# Mutating a minibinder against a Pontibacter STAS/SEC14 domain-containing protein

Target, the STAS/SEC14 domain-containing protein: MENPFDFIEFRLDADKKLLYGKWLRDVNNAEYQSGLKYTYELIKDNAITRWLQNSTHLSPRALEDQKWVAEDFGLMLTQSPIKYIATVVPANSLHYPVLLSLREKAYRIFGKTKFMEIFETEEEALAWLIPNMQFYRLPAKILVPNTNHTL

Starting binder: SEENSEENEEELEEYLKRLSKYLSEDELKAVAKFFGENDSKEVLKALEKVLLLADVFKKNFPDASEEDMANFVKMMLAEDFAFIEQKKELKKLQ

The structures and binding effects below were predicted by a model and should be read as plausible estimates, not measurements.

## F61H+M75I

Versus the starting binder, the first incumbent, F61H+M75I was predicted to bind better. Both sites loosened: loop residue 61 went from resting against target G111 to grazing it and Y107, R108 and I109, while I75 on helix 4 only brushed target R108. However, binder L53 and F57 gained contacts with target I109 and R108, respectively, possibly because the helices settled differently. Both mutations were kept.

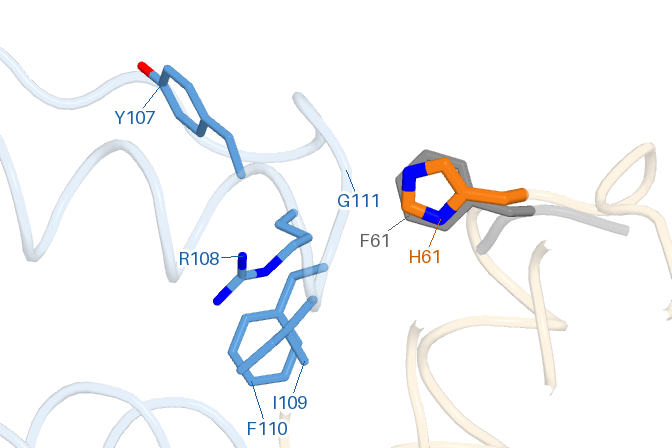
F61H beside target Y107 to G111, with the old side chain gray, the new one orange and target residues blue. These views use one predicted model apiece and draw its polar contacts as dashes; the text goes by what most predictions agree on, which may be fewer bonds.

## N60V

With the incumbent as the baseline, N60V sharply lowered predicted affinity. Valine on helix 3 still touched target F110 but could not reproduce asparagine's hydrogen bond to its backbone. That bond may have helped position the binder, since the new L53 and F57 contacts also disappeared, as did that between binder M76 and target E71.

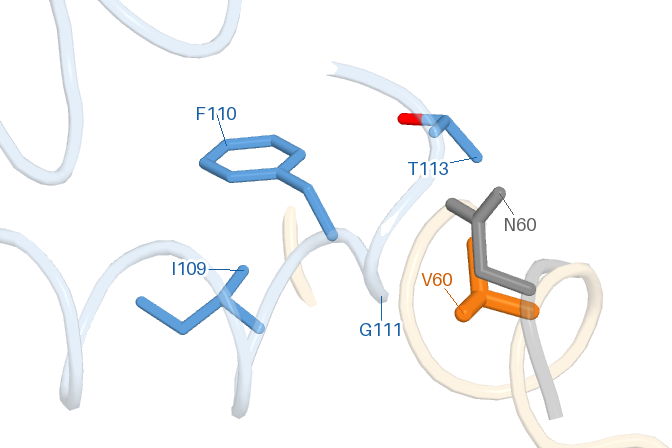
N60V beside target I109, F110 and G111.

## L53D+F83V+K87N

In the model, L53D+F83V+K87N appeared to compromise binding severely, and the candidate could not be placed reliably. Binder L53 had lain against target E71, L75 and I109, and F83 against target L63 and K67; K87 had no lasting partner. A carboxylate beside E71 and a smaller residue 83 were both plausible causes.

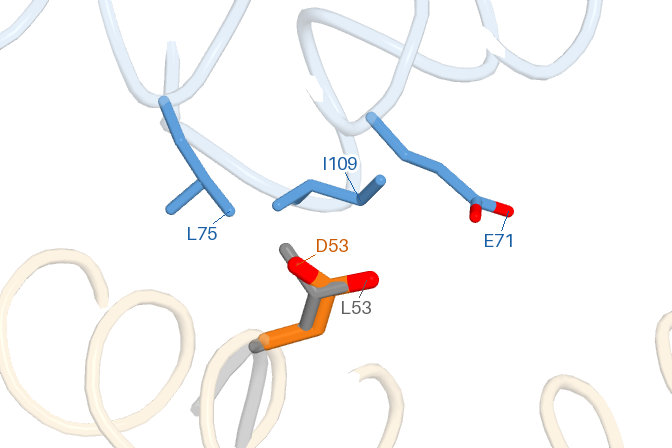
L53D overlaid on the incumbent's pose, near target E71, L75 and I109.

## L53F

The single mutation L53F strengthened predicted binding. This helix 3 position kept target E71 and I109 and exchanged L75 for F110. The larger aromatic ring probably suited that hydrophobic patch, although binder F57 lost target R108 and M76 loosened from target E71. Binder E79 also no longer lay close to the like-charged E71. This candidate became the incumbent.

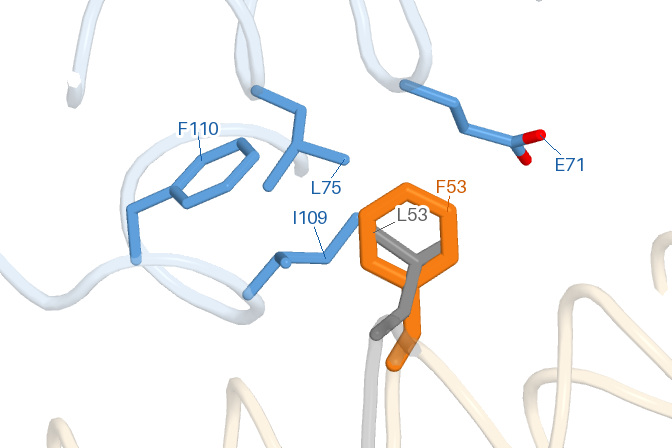
L53F among target E71, L75, I109 and F110.

## F53N

All told, the F53N variant was expected to bind far more weakly, and its placement was uncertain. A small polar amide presumably could not replace the ring's nonpolar contact with target I109, F110 and the stem of E71.

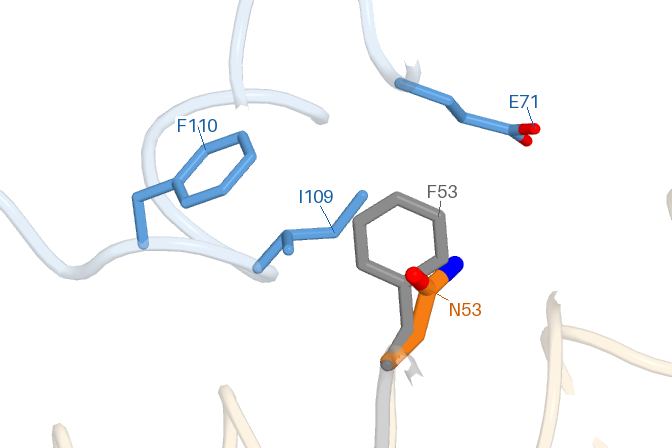
F53N overlaid on the incumbent's pose, near target E71, I109 and F110.

## V56L+M76A+F83H

Versus the incumbent, V56L+M76A+F83H was predicted to bind much worse, with no dependable binding geometry. Binder V56 had touched target F110, M76 had skimmed target E71, R108 and I109, and F83 had covered target L63, E64 and K67. Crowding at 56, a gap at 76 or added polarity at 83 could each have contributed.

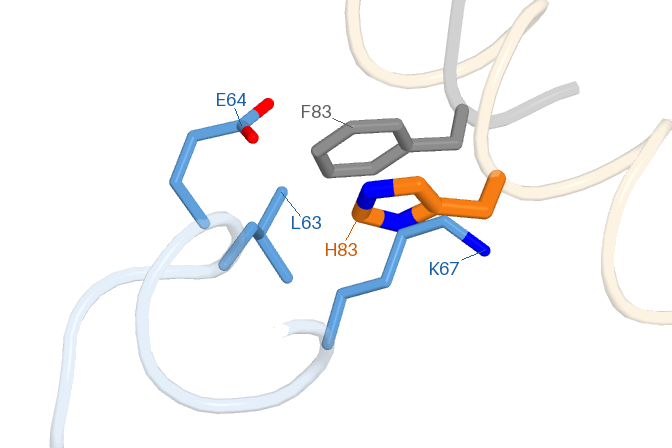
F83H beside target L63, E64 and K67.

## K49D

Relative to the incumbent, K49D greatly lowered computed affinity and left the complex poorly defined. Binder K49, on helix 3, had formed salt bridges with target E71 and D72, despite the nearby positive K67. Reversing its charge probably turned attraction to that acidic pair into repulsion.

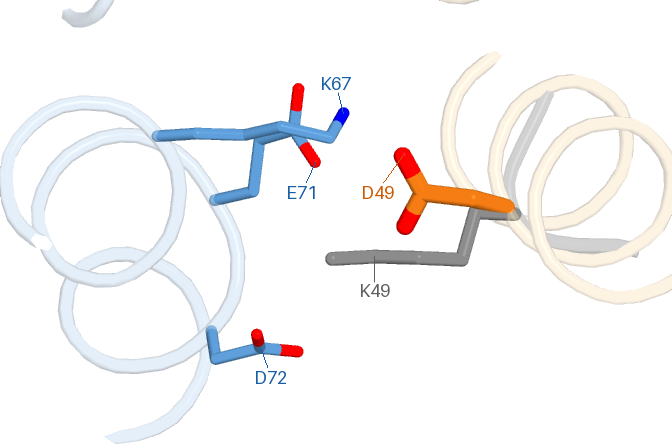
K49D overlaid on the incumbent's pose, near target K67, E71 and D72.

## H61R+I75S+F83I

As modelled, H61R+I75S+F83I appeared to compromise binding badly. Two light contacts became hydrogen bonds: binder R61 reached the backbone of target Y107 and R108, and S75 bonded to R108. But I83 made no persistent contact, and binder E79 lost its salt bridge to target K105. The added bonds apparently did not compensate.

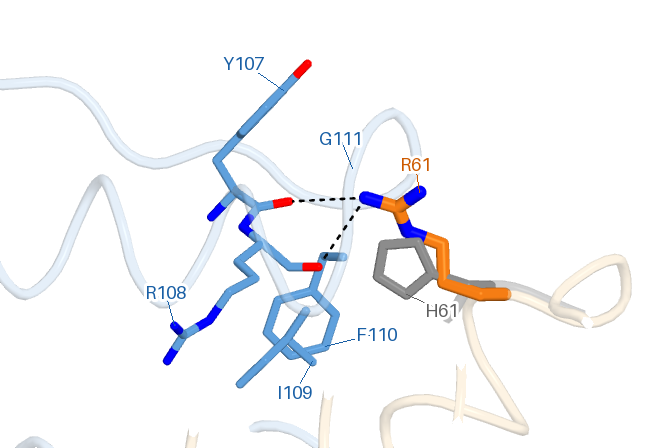
H61R beside target Y107 to G111, with the old binder superposed on the new pose.

## K49R+F83I

Together, K49R+F83I greatly weakened predicted binding. Arginine retained both salt bridges to target E71 and D72, though not lysine's packing against E71. Isoleucine kept target K67 but lost L63 and E64, and binder E79 moved near the like-charged E71. Binder F57 and H61 gained interactions with target R108. Losing the ring at 83 seemed a likely cause, but arginine was not tested alone.

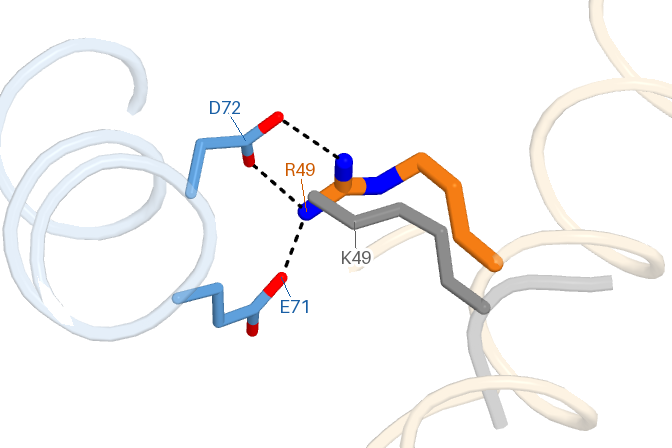
K49R beside target E71 and D72.

## E79D+F83R

Overall, the E79D+F83R variant was expected to bind far more weakly, and the model settled on no clear arrangement. Binder E79, on helix 4, had bridged target K105 and R108. Aspartate kept the charge with less reach, while arginine replaced the ring at 83 with a positive charge near target K67. Either could have been disruptive.

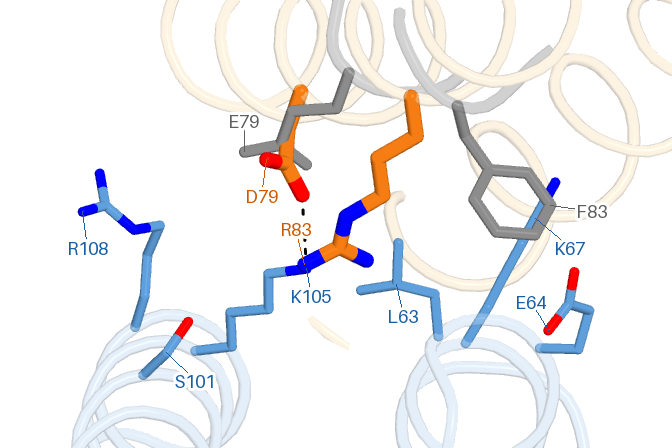
E79D and F83R near target L63, E64, K67, K105 and R108.

## E79L+F83K

Against the incumbent, E79L+F83K was predicted to bind much worse and could not be positioned with confidence. Leucine could form no salt bridge with target K105 or R108, and lysine was probably a poor substitute for the ring over target L63 and K67.

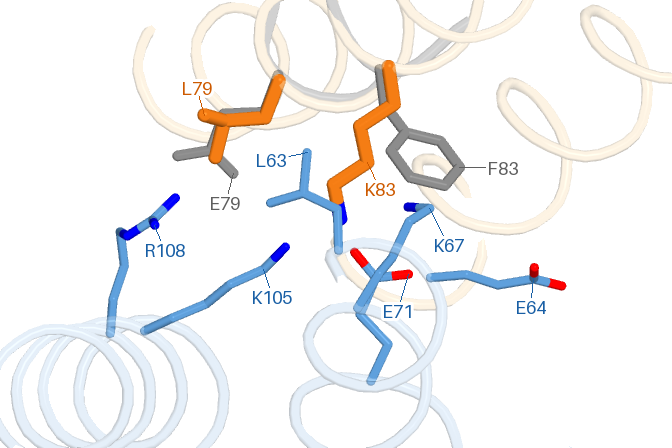
E79L and F83K overlaid on the incumbent's pose, near target L63, K67, K105 and R108.

## E3D+K49S+E79D

Taking the incumbent as the baseline, E3D+K49S+E79D cut predicted affinity steeply. Residue 3, on helix 1, made no stable contact in either form. Binder S49 touched target E71 but lost both salt bridges, and D79 held target R108 but not K105. New contacts, from binder K45 to target D72 and binder F53 to target G74, apparently could not offset the weakened charge pairing.

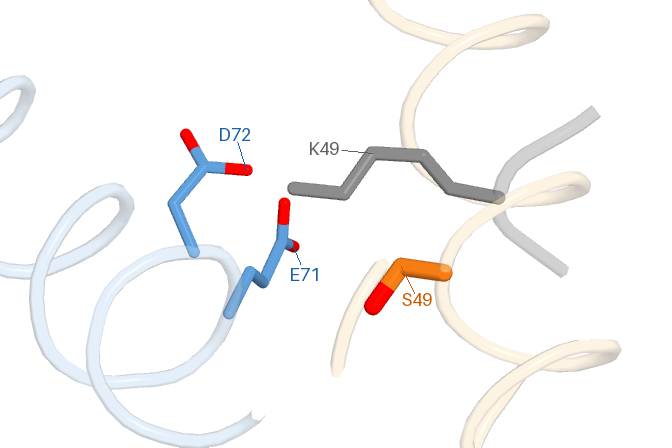
K49S beside target E71 and D72.

## K49E+F72P+E79S

In the prediction, K49E+F72P+E79S appeared to damage binding heavily, leaving no trustworthy pose. Glutamate put a negative charge where lysine had met target E71 and D72, and serine removed the partner of target K105 and R108. Proline replaced a ring lying against target R108 and I109 and may have distorted helix 4. Their effects could not be separated.

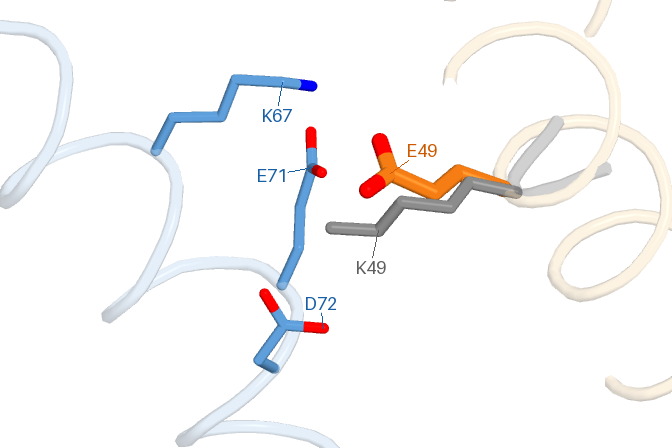
K49E overlaid on the incumbent's pose, near target K67, E71 and D72.

## D68E+I75T+K87M

On helix 4, D68E+I75T+K87M strengthened predicted binding. Binder positions 68 and 87 had no consistent target contact before or after, and T75 merely grazed target R108, as isoleucine had. Binder M76 regained its packing against target E71, while K49 lost its own but kept its salt bridges. These contacts did not clearly explain the gain. All three mutations were carried forward.

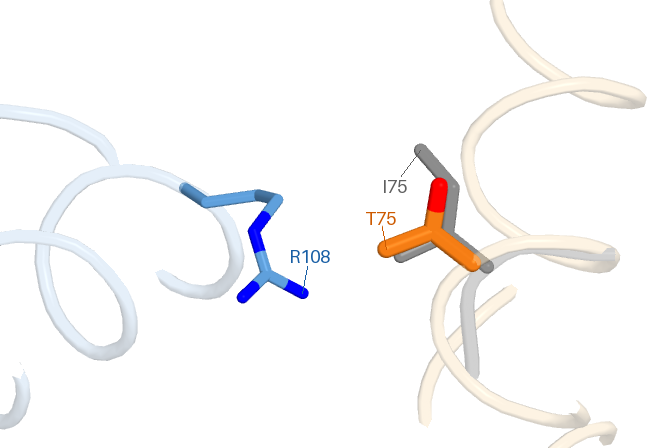
I75T beside target R108.

## F53K

All told, the F53K variant was expected to bind far more weakly, without a well-defined pose. Although lysine might have paired with target E71, it presumably could not stand in for the ring against target I109 and F110, echoing the result with asparagine.

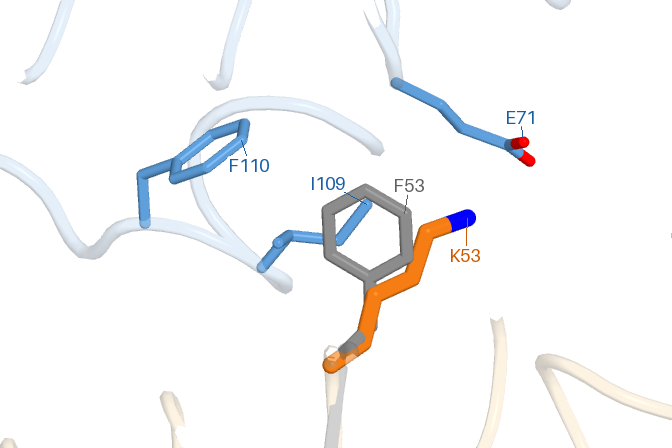
F53K overlaid on the incumbent's pose, near target E71, I109 and F110.

## M76D

Versus the incumbent, M76D was predicted to bind far worse. This helix 4 position traded packing against target E71 for a salt bridge to target K105, but binder E79 lost its own bridge to K105, and F53 lost target F110. Binder L52 picked up target L75, and V56 reached target T78 and I109. The added charge seemed to shift the interface, displacing useful interactions.

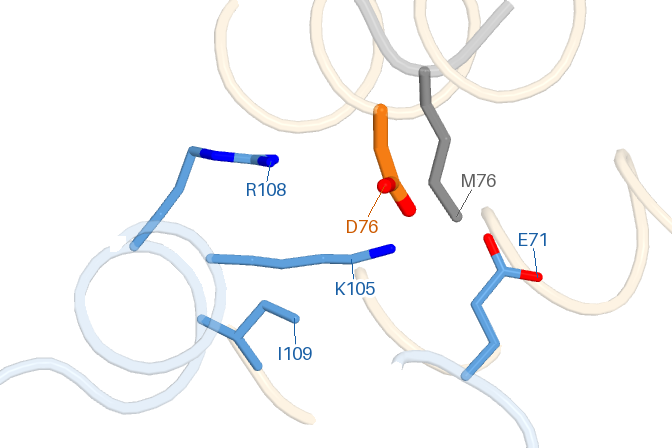
M76D among target E71, K105, R108 and I109.

## What the predictions favored

The best design combined L53F+F61H+D68E+M75T+K87M. It was predicted to bind far better than the starting binder, with a confidently modelled interface.

Final binder: SEENSEENEEELEEYLKRLSKYLSEDELKAVAKFFGENDSKEVLKALEKVLLFADVFKKNHPDASEEEMANFVKTMLAEDFAFIEQMKELKKLQ

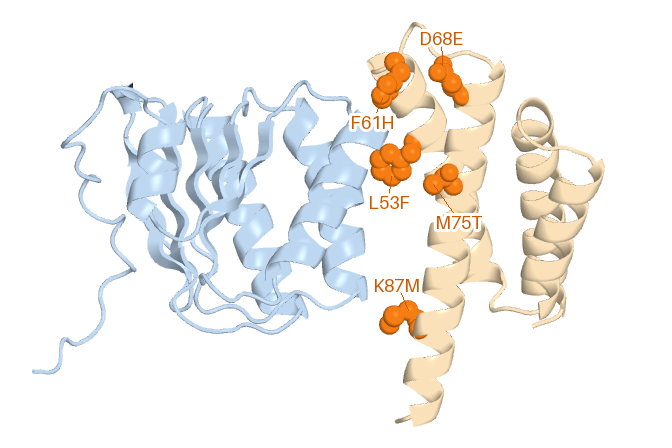
The final complex, with the target pale blue, the binder pale orange and side chains that differ from the start as orange spheres.

The predictions favored a hydrophobic center on binder helices 3 and 4. Position 53 needed a large nonpolar side chain against target I109 and F110: phenylalanine outperformed leucine, while asparagine and lysine fared much worse. Binder V56 and N60 lay against target F110, F72 against R108 and I109, and M76 against E71. Asparagine was preferred to valine at 60, although its backbone hydrogen bond was not evident in the final model.

Complementary charges surrounded that center: binder K49 paired with target E71 and D72, E79 with K105 and R108, and D80 with K67. Binder F83 covered target L63, E64 and K67. Every candidate that replaced E79 or F83 was predicted to bind far worse, though each carried other mutations too.

The predictions argued against polar or charged residues at 53, acids at 49 or 76, and giving up E79's reach or F83's ring. New hydrogen bonds or salt bridges brought no net benefit in candidates that also lost these established contacts.